Biochemist: The target is a Streptomyces coenzyme Q-binding protein COQ10 START domain-containing protein: MRSVELLYGDTRLSPHAAYERVRDFARYPDLVDTVRSVTVHPATSGSPVLSDWEVDFRNGVLAWSEEDVFDDRALSIVFRQTEGDFESFDGRWDITAGPHGSALVRFTATFDFGLPSLAGIVDPVAERVLRETIEHILRTLLADDAGGVHRPVDACGRAA

The starting minibinder is: GVNLVYIGGKFKIKSLKKELKNFIKAMGDDEKISKKTGEEANAAIAEYSPELADFFYKVFLPPN

Predicted starting complex, target first:
Amino acid sequence: MRSVELLYGDTRLSPHAAYERVRDFARYPDLVDTVRSVTVHPATSGSPVLSDWEVDFRNGVLAWSEEDVFDDRALSIVFRQTEGDFESFDGRWDITAGPHGSALVRFTATFDFGLPSLAGIVDPVAERVLRETIEHILRTLLADDAGGVHRPVDACGRAA
Amino acid sequence: GVNLVYIGGKFKIKSLKKELKNFIKAMGDDEKISKKTGEEANAAIAEYSPELADFFYKVFLPPN
């Protein structure tokens, strides 16, 4: 079992705006080249959201399904794999205000790739790829123009 | 042979993982395997299946 933690604050977005981008999992395949597919199944009342993921992993593809619990007040997402390529994979996203009030995103997770006899070789690679993938996702999603928002300029300089 | 499942020109890691589990079971000595370097493990996999060793190498040994 390995743990990974990533802190990402290279953004001018507010915590709320960053959270709205991070939680919008269904947009990831359109925005992030290493995310092949995401299917989000809306929850019934009181149930976790289910999502299915396919993500590049070196020369292969990782696939898994997870339960997601979104807390729009705390700006957090807690996830746990229910089925997939990991033996276990669970973690959380936490969005807070960093220095100067812009967003600071914390991703923490634990995983077991599920090859214990090869773990000394496999798990360090899986950790590195996961860390690089999460950083790539955040850099892409939290760039100022990543949302595809058109801001027409009129005589009054109004943003749309 | 090695039965990997493909999507979009890349193989699913689940299928590679299944084949690696078959290798580990065939070796029957988890402690001996766990002490190997990446290159030593790849060589041992190659004795079992050269094709599986090629996939193991591509995913876990060199940088892309």

Structural biologist: All structures and binding outcomes here are computed predictions, not measurements.

Biochemist: What happens with tyrosine in place of the binder's Ile24 and serine in place of Ala41?

Structural biologist: The modelled interaction gets weaker. Tyr24 keeps isoleucine's contacts with target Ser117 and Leu118 and adds a hydrogen bond to the Leu118 backbone, while position 41 still only grazes the target. The contacts don't explain the decline.

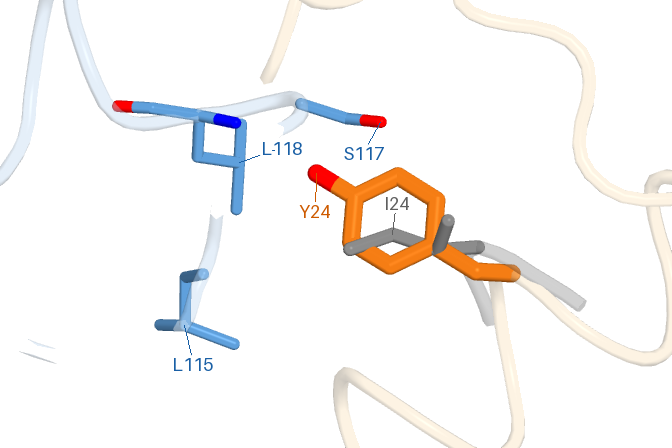
Tyrosine in place of Ile24 near target Leu115, Ser117 and Leu118, with the old side chain gray, the new orange and target residues blue. These views use one predicted model apiece and draw its polar contacts as dashes; some don't hold up in repeat predictions, and the text doesn't count them.

Biochemist: And glutamate in place of Ile13, with methionine in place of Leu20?

Structural biologist: That is predicted to be severely damaging, leaving no reliable pose. Originally, Ile13 nestles against target Phe57, Gly60, Val61, Leu62 and Phe113, and Leu20 against Leu115 and Leu118. Burying a charge in that greasy patch is probably costly, though methionine may contribute.

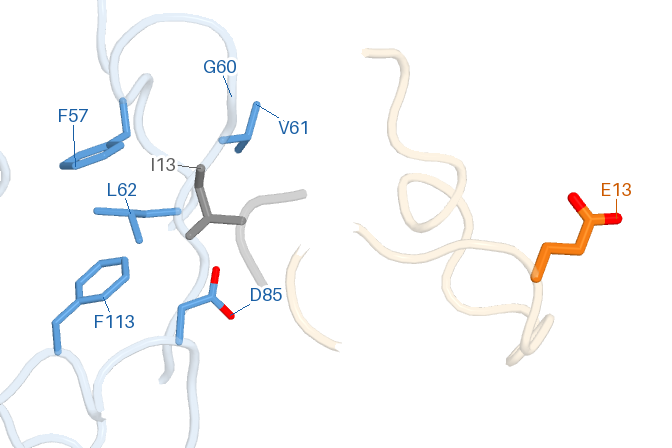
Glutamate in place of Ile13, overlaid on the earlier pose, with target Phe57, Val61, Leu62 and Phe113.

Biochemist: What about isoleucine in place of Thr37?

Structural biologist: It is predicted to weaken binding greatly, and the binder cannot be placed with confidence. This loop threonine only brushes target Ile121, so its contacts offer no explanation.

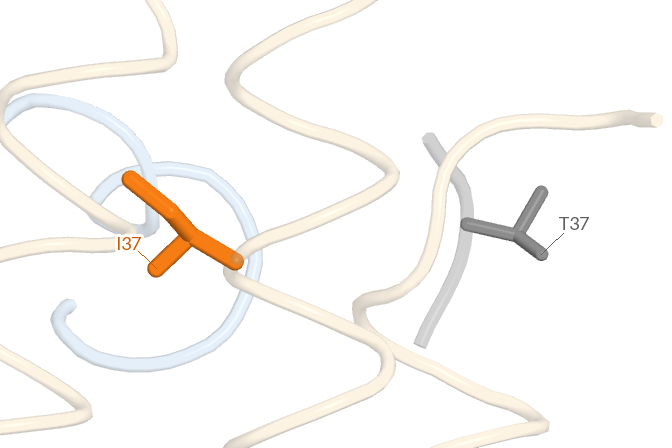
Isoleucine in place of Thr37, overlaid on the earlier pose.

Biochemist: Next door, methionine in place of Lys36?

Structural biologist: This is predicted to be advantageous, and becomes the best design so far. Either loop residue hardly reaches target Ile121, and binder Lys58 loses contact with target Asn59, so the reason is unclear.

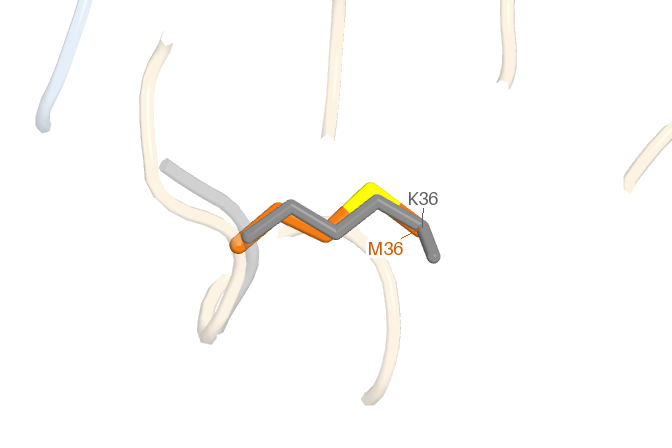
Methionine in place of the binder's Lys36.

Biochemist: Keeping Met36, what about leucine in place of Lys58 and arginine in place of Val59?

Structural biologist: The modelled interaction gets much weaker. Both new fourth-helix residues make hydrogen bonds, but position 59 stops packing against target Phe57, and binder Ile24 and Asp30 lose interactions with target Ser117. Trading a nonpolar contact for positive charge near target Arg58 may be responsible.

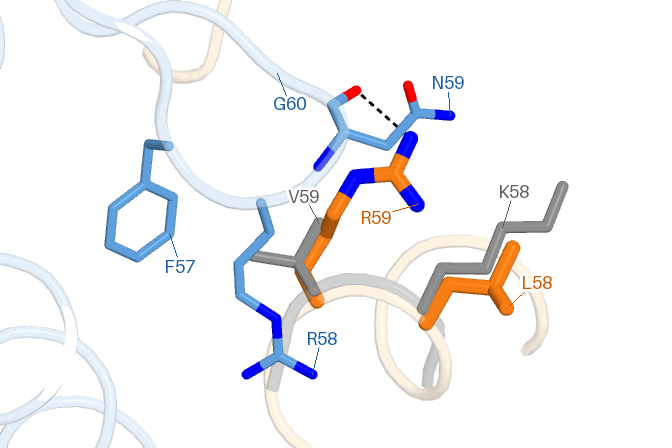
Leucine in place of Lys58 and arginine in place of Val59, with target Phe57, Arg58 and Asn59.

Biochemist: How about valine in place of Phe11 and threonine in place of Lys12?

Structural biologist: Together they are predicted to strengthen binding, and both carry forward. In the second strand, Phe11 rests on target Asn59 and Gly60. Val11 instead adds a backbone hydrogen bond with Asn59, keeping the one with target Val61, while position 12 stays peripheral. Both newcomers are beta-branched, which may favor strand pairing.

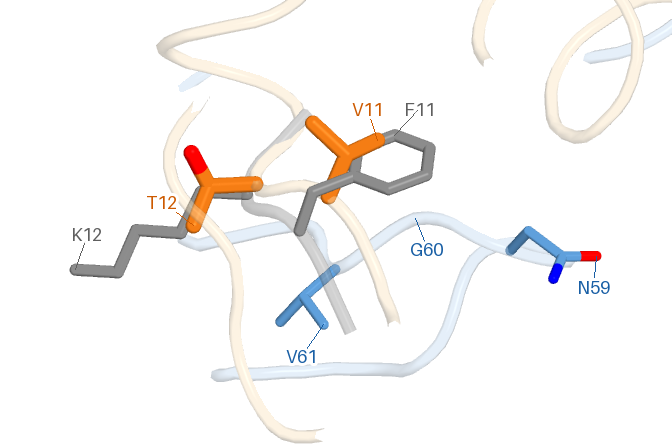
Valine in place of Phe11 and threonine in place of Lys12, with target Asn59, Gly60 and Val61.

Biochemist: Valine in place of Ile7, with leucine in place of Lys58?

Structural biologist: Predicted binding is about the same, so neither is kept. Position 7, in the first strand, stays marginal, and leucine lies against target Asn59 as lysine does. That suggests Arg59 is the main problem in the earlier Leu58 variant.

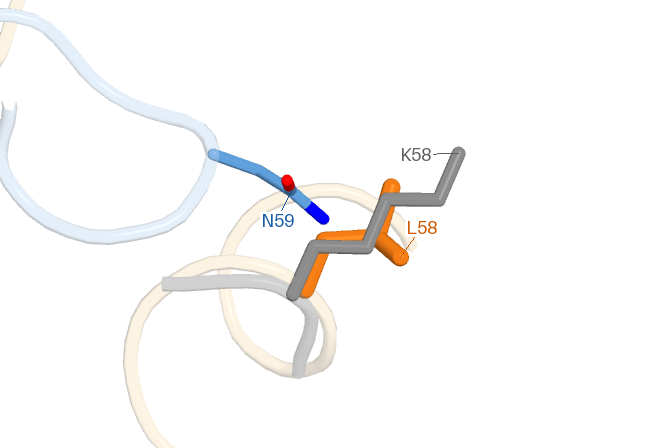
Leucine in place of Lys58, beside target Asn59.

Biochemist: What of leucine in place of Lys17 and methionine in place of Ala41?

Structural biologist: The pair is predicted to be tolerated, without gain, and is set aside. Leu17 still touches target Phe113 and Leu115 but cannot make lysine's hydrogen bonds to the Asp85 and Phe113 backbones. Met41 reaches from the third helix to target Leu118 and Ile121, perhaps compensating.

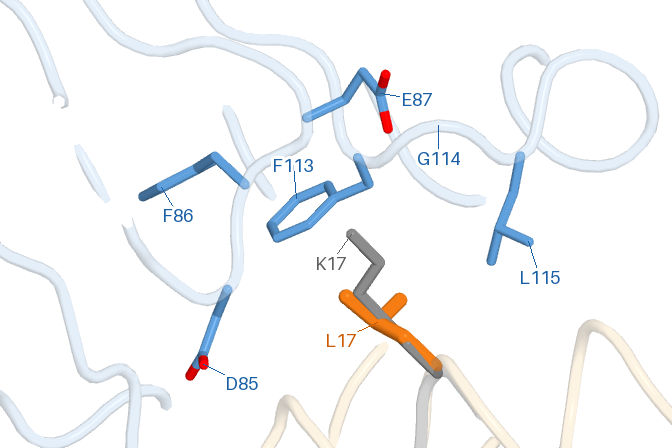
Leucine in place of Lys17, with target Asp85, Phe113 and Leu115.

Biochemist: And isoleucine in place of Lys21, with serine in place of Phe60?

Structural biologist: Predicted binding weakens sharply, with no trustworthy pose. Beforehand, Lys21 leans on target Leu115, and Phe60 on target Phe57, Phe113 and Val122. A small polar serine probably cannot fill that hydrophobic site, although its effect isn't isolated.

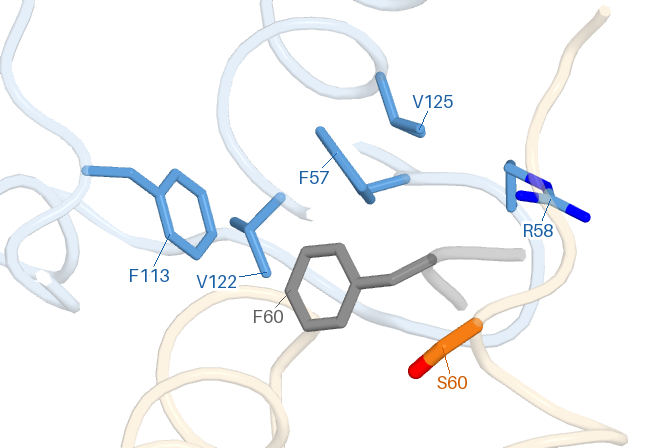
Serine in place of Phe60, overlaid on the earlier pose, with target Phe57, Phe113, Val122 and Val125.

Biochemist: Threonine in place of Ser34 and aspartate in place of Phe56?

Structural biologist: This variant is predicted to be very damaging. Position 34 skims target Ser117 either way, but Asp56 loses phenylalanine's packing against target Leu118 and scarcely meets Ile121. A carboxylate likely suits those nonpolar residues poorly.

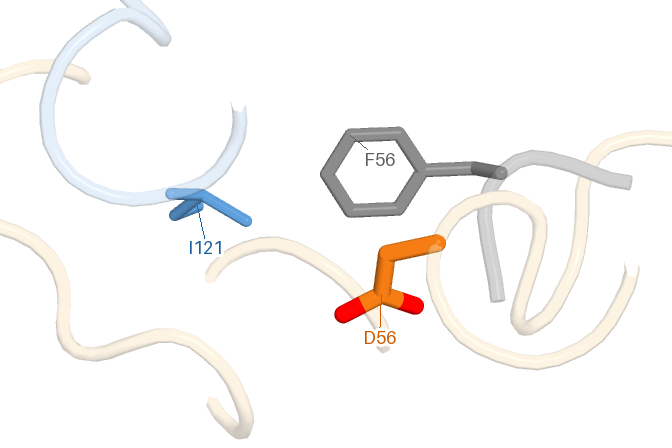
Aspartate in place of Phe56 near target Ile121, with the old binder overlaid on the new pose.

Biochemist: What about alanine in place of Val59 and glutamine in place of Phe60?

Structural biologist: The modelled interaction gets weaker. Both positions let go of target Phe57, and Gln60 touches target Val125 instead of Phe113 and Val122. New polar contacts, including a salt bridge from binder Lys17 to target Glu87, apparently cannot replace that hydrophobic packing.

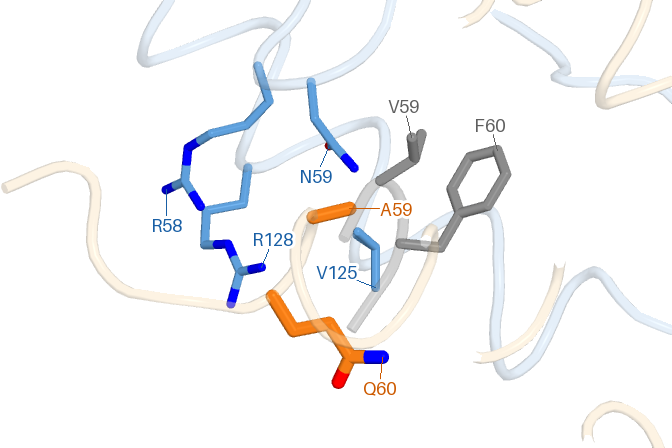
Alanine in place of Val59 and glutamine in place of Phe60 near target Arg58, Asn59 and Val125, with the old binder overlaid on the new pose.

Biochemist: Alanine in place of Phe55, with glutamate in place of Pro62?

Structural biologist: These are predicted to strengthen binding, and join the best design so far. Phe55 has little target contact to lose. Glu62, in the tail, gains a backbone hydrogen bond to target Arg58, and binder Phe60 regains target Val125. Removing proline may let the tail settle, but either substitution could be responsible.

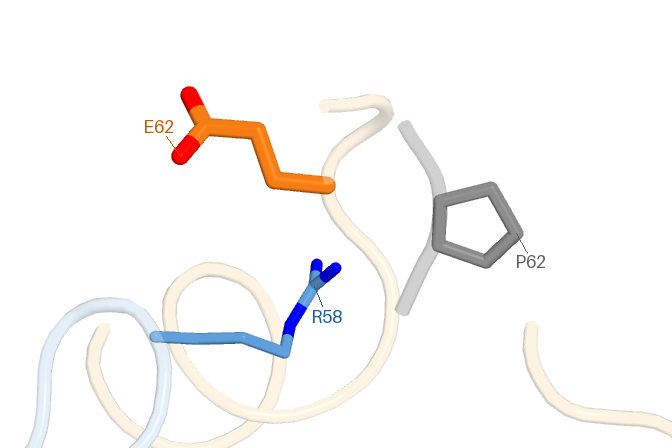
Glutamate in place of Pro62 near target Arg58, with the old binder overlaid on the new pose.

Biochemist: How do tryptophan in place of Leu20 and histidine in place of Asp30 fare?

Structural biologist: They are predicted to weaken binding. Trp20 still meets target Leu115 and Leu118, but its first-helix neighbors Ile13, Lys21 and Ile24 lose contacts, perhaps displaced by its bulk. His30 also gives up aspartate's hydrogen bond to target Ser117.

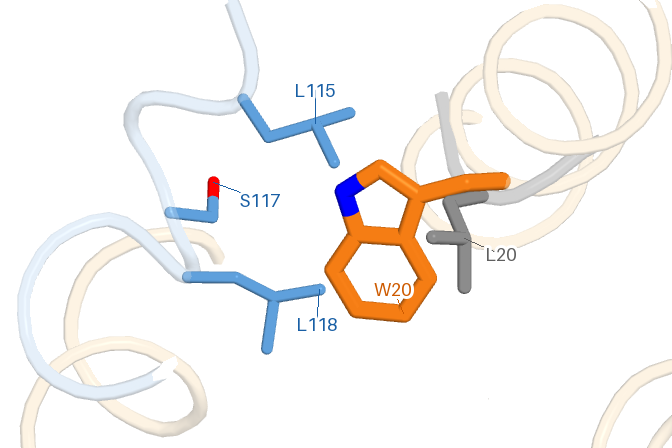
Tryptophan in place of Leu20, with target Leu115, Ser117 and Leu118.

Biochemist: Histidine in place of Lys14?

Structural biologist: The modelled interaction is essentially unchanged, so lysine stays. Either side chain sits at the interface's edge, just grazing target Asp85.

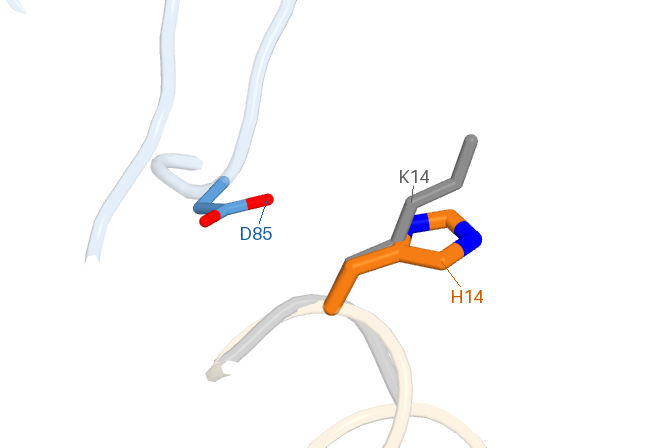
Histidine in place of Lys14, beside target Asp85.

Biochemist: And tyrosine in place of Lys10, with aspartate in place of Asn64?

Structural biologist: Predicted binding holds level, and neither is adopted. Tyr10 loses the salt bridge to target Asp56 and a hydrogen bond to Arg58, but removes a like charge near target Arg36. At the binder's end, Asp64 forms salt bridges with target Arg58 and Arg128 while approaching the negative Glu132. These effects may cancel.

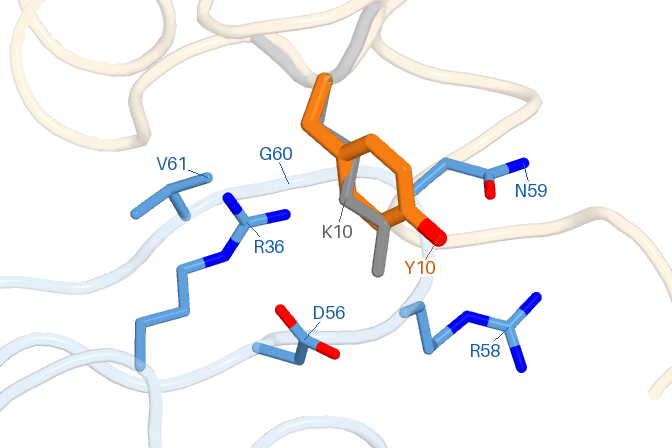
Tyrosine in place of Lys10, with target Arg36, Asp56, Arg58 and Val61.

Biochemist: Leucine in place of Thr12 and glutamate in place of Lys58?

Structural biologist: They are predicted to be tolerated but bring no advantage, so they aren't kept. Leu12 adds packing against target Val61, and Glu58 retains contact with target Asn59 despite the reversed charge.

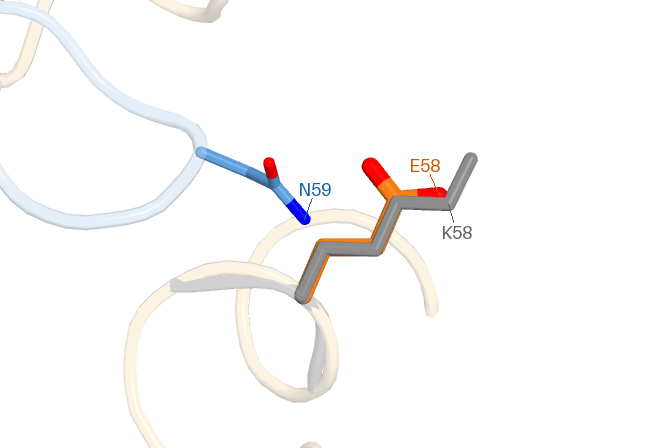
Glutamate in place of Lys58, beside target Asn59.

Biochemist: Which design is best overall?

Structural biologist: The one carrying Val11, Thr12, Met36, Ala55 and Glu62. It has a confidently modelled interface and is predicted to bind much more strongly than the start: GVNLVYIGGKVTIKSLKKELKNFIKAMGDDEKISKMTGEEANAAIAEYSPELADAFYKVFLEPN

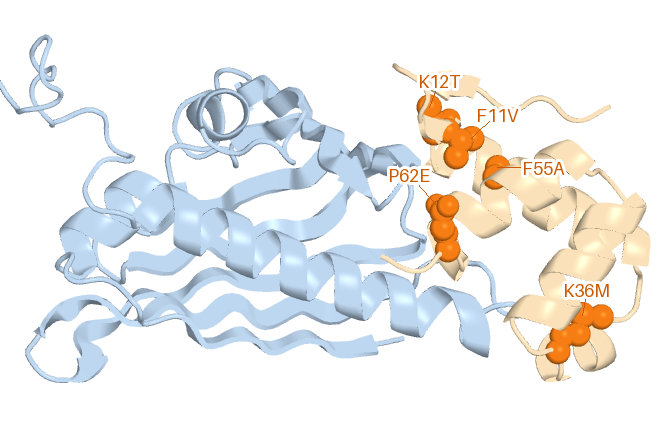
The final complex, target pale blue and binder pale orange, with side chains that differ from the start as orange spheres.

Biochemist: So what does this target want from a binder?

Structural biologist: The predictions favor hydrophobic side chains at binder positions 13, 59 and 60, covering the patch around target Phe57 and Phe113. Along the target's Leu115 to Leu118 loop, they favor medium aliphatic residues at 20 and 24, a nonpolar one at 56, and a hydrogen-bonding partner for Ser117 at 30. They also favor a strand that pairs with target Asn59 and Val61 through Val11, methionine at 36, and Ala55 together with Glu62, whose backbone engages target Arg58. Binder positions 14 and 58 look permissive.

They disfavor polar or charged residues at 13, 56, 59 and 60 and bulky aromatics at 20 and 24, although those lessons come from paired substitutions. Isoleucine at 37 is predicted to be damaging on its own.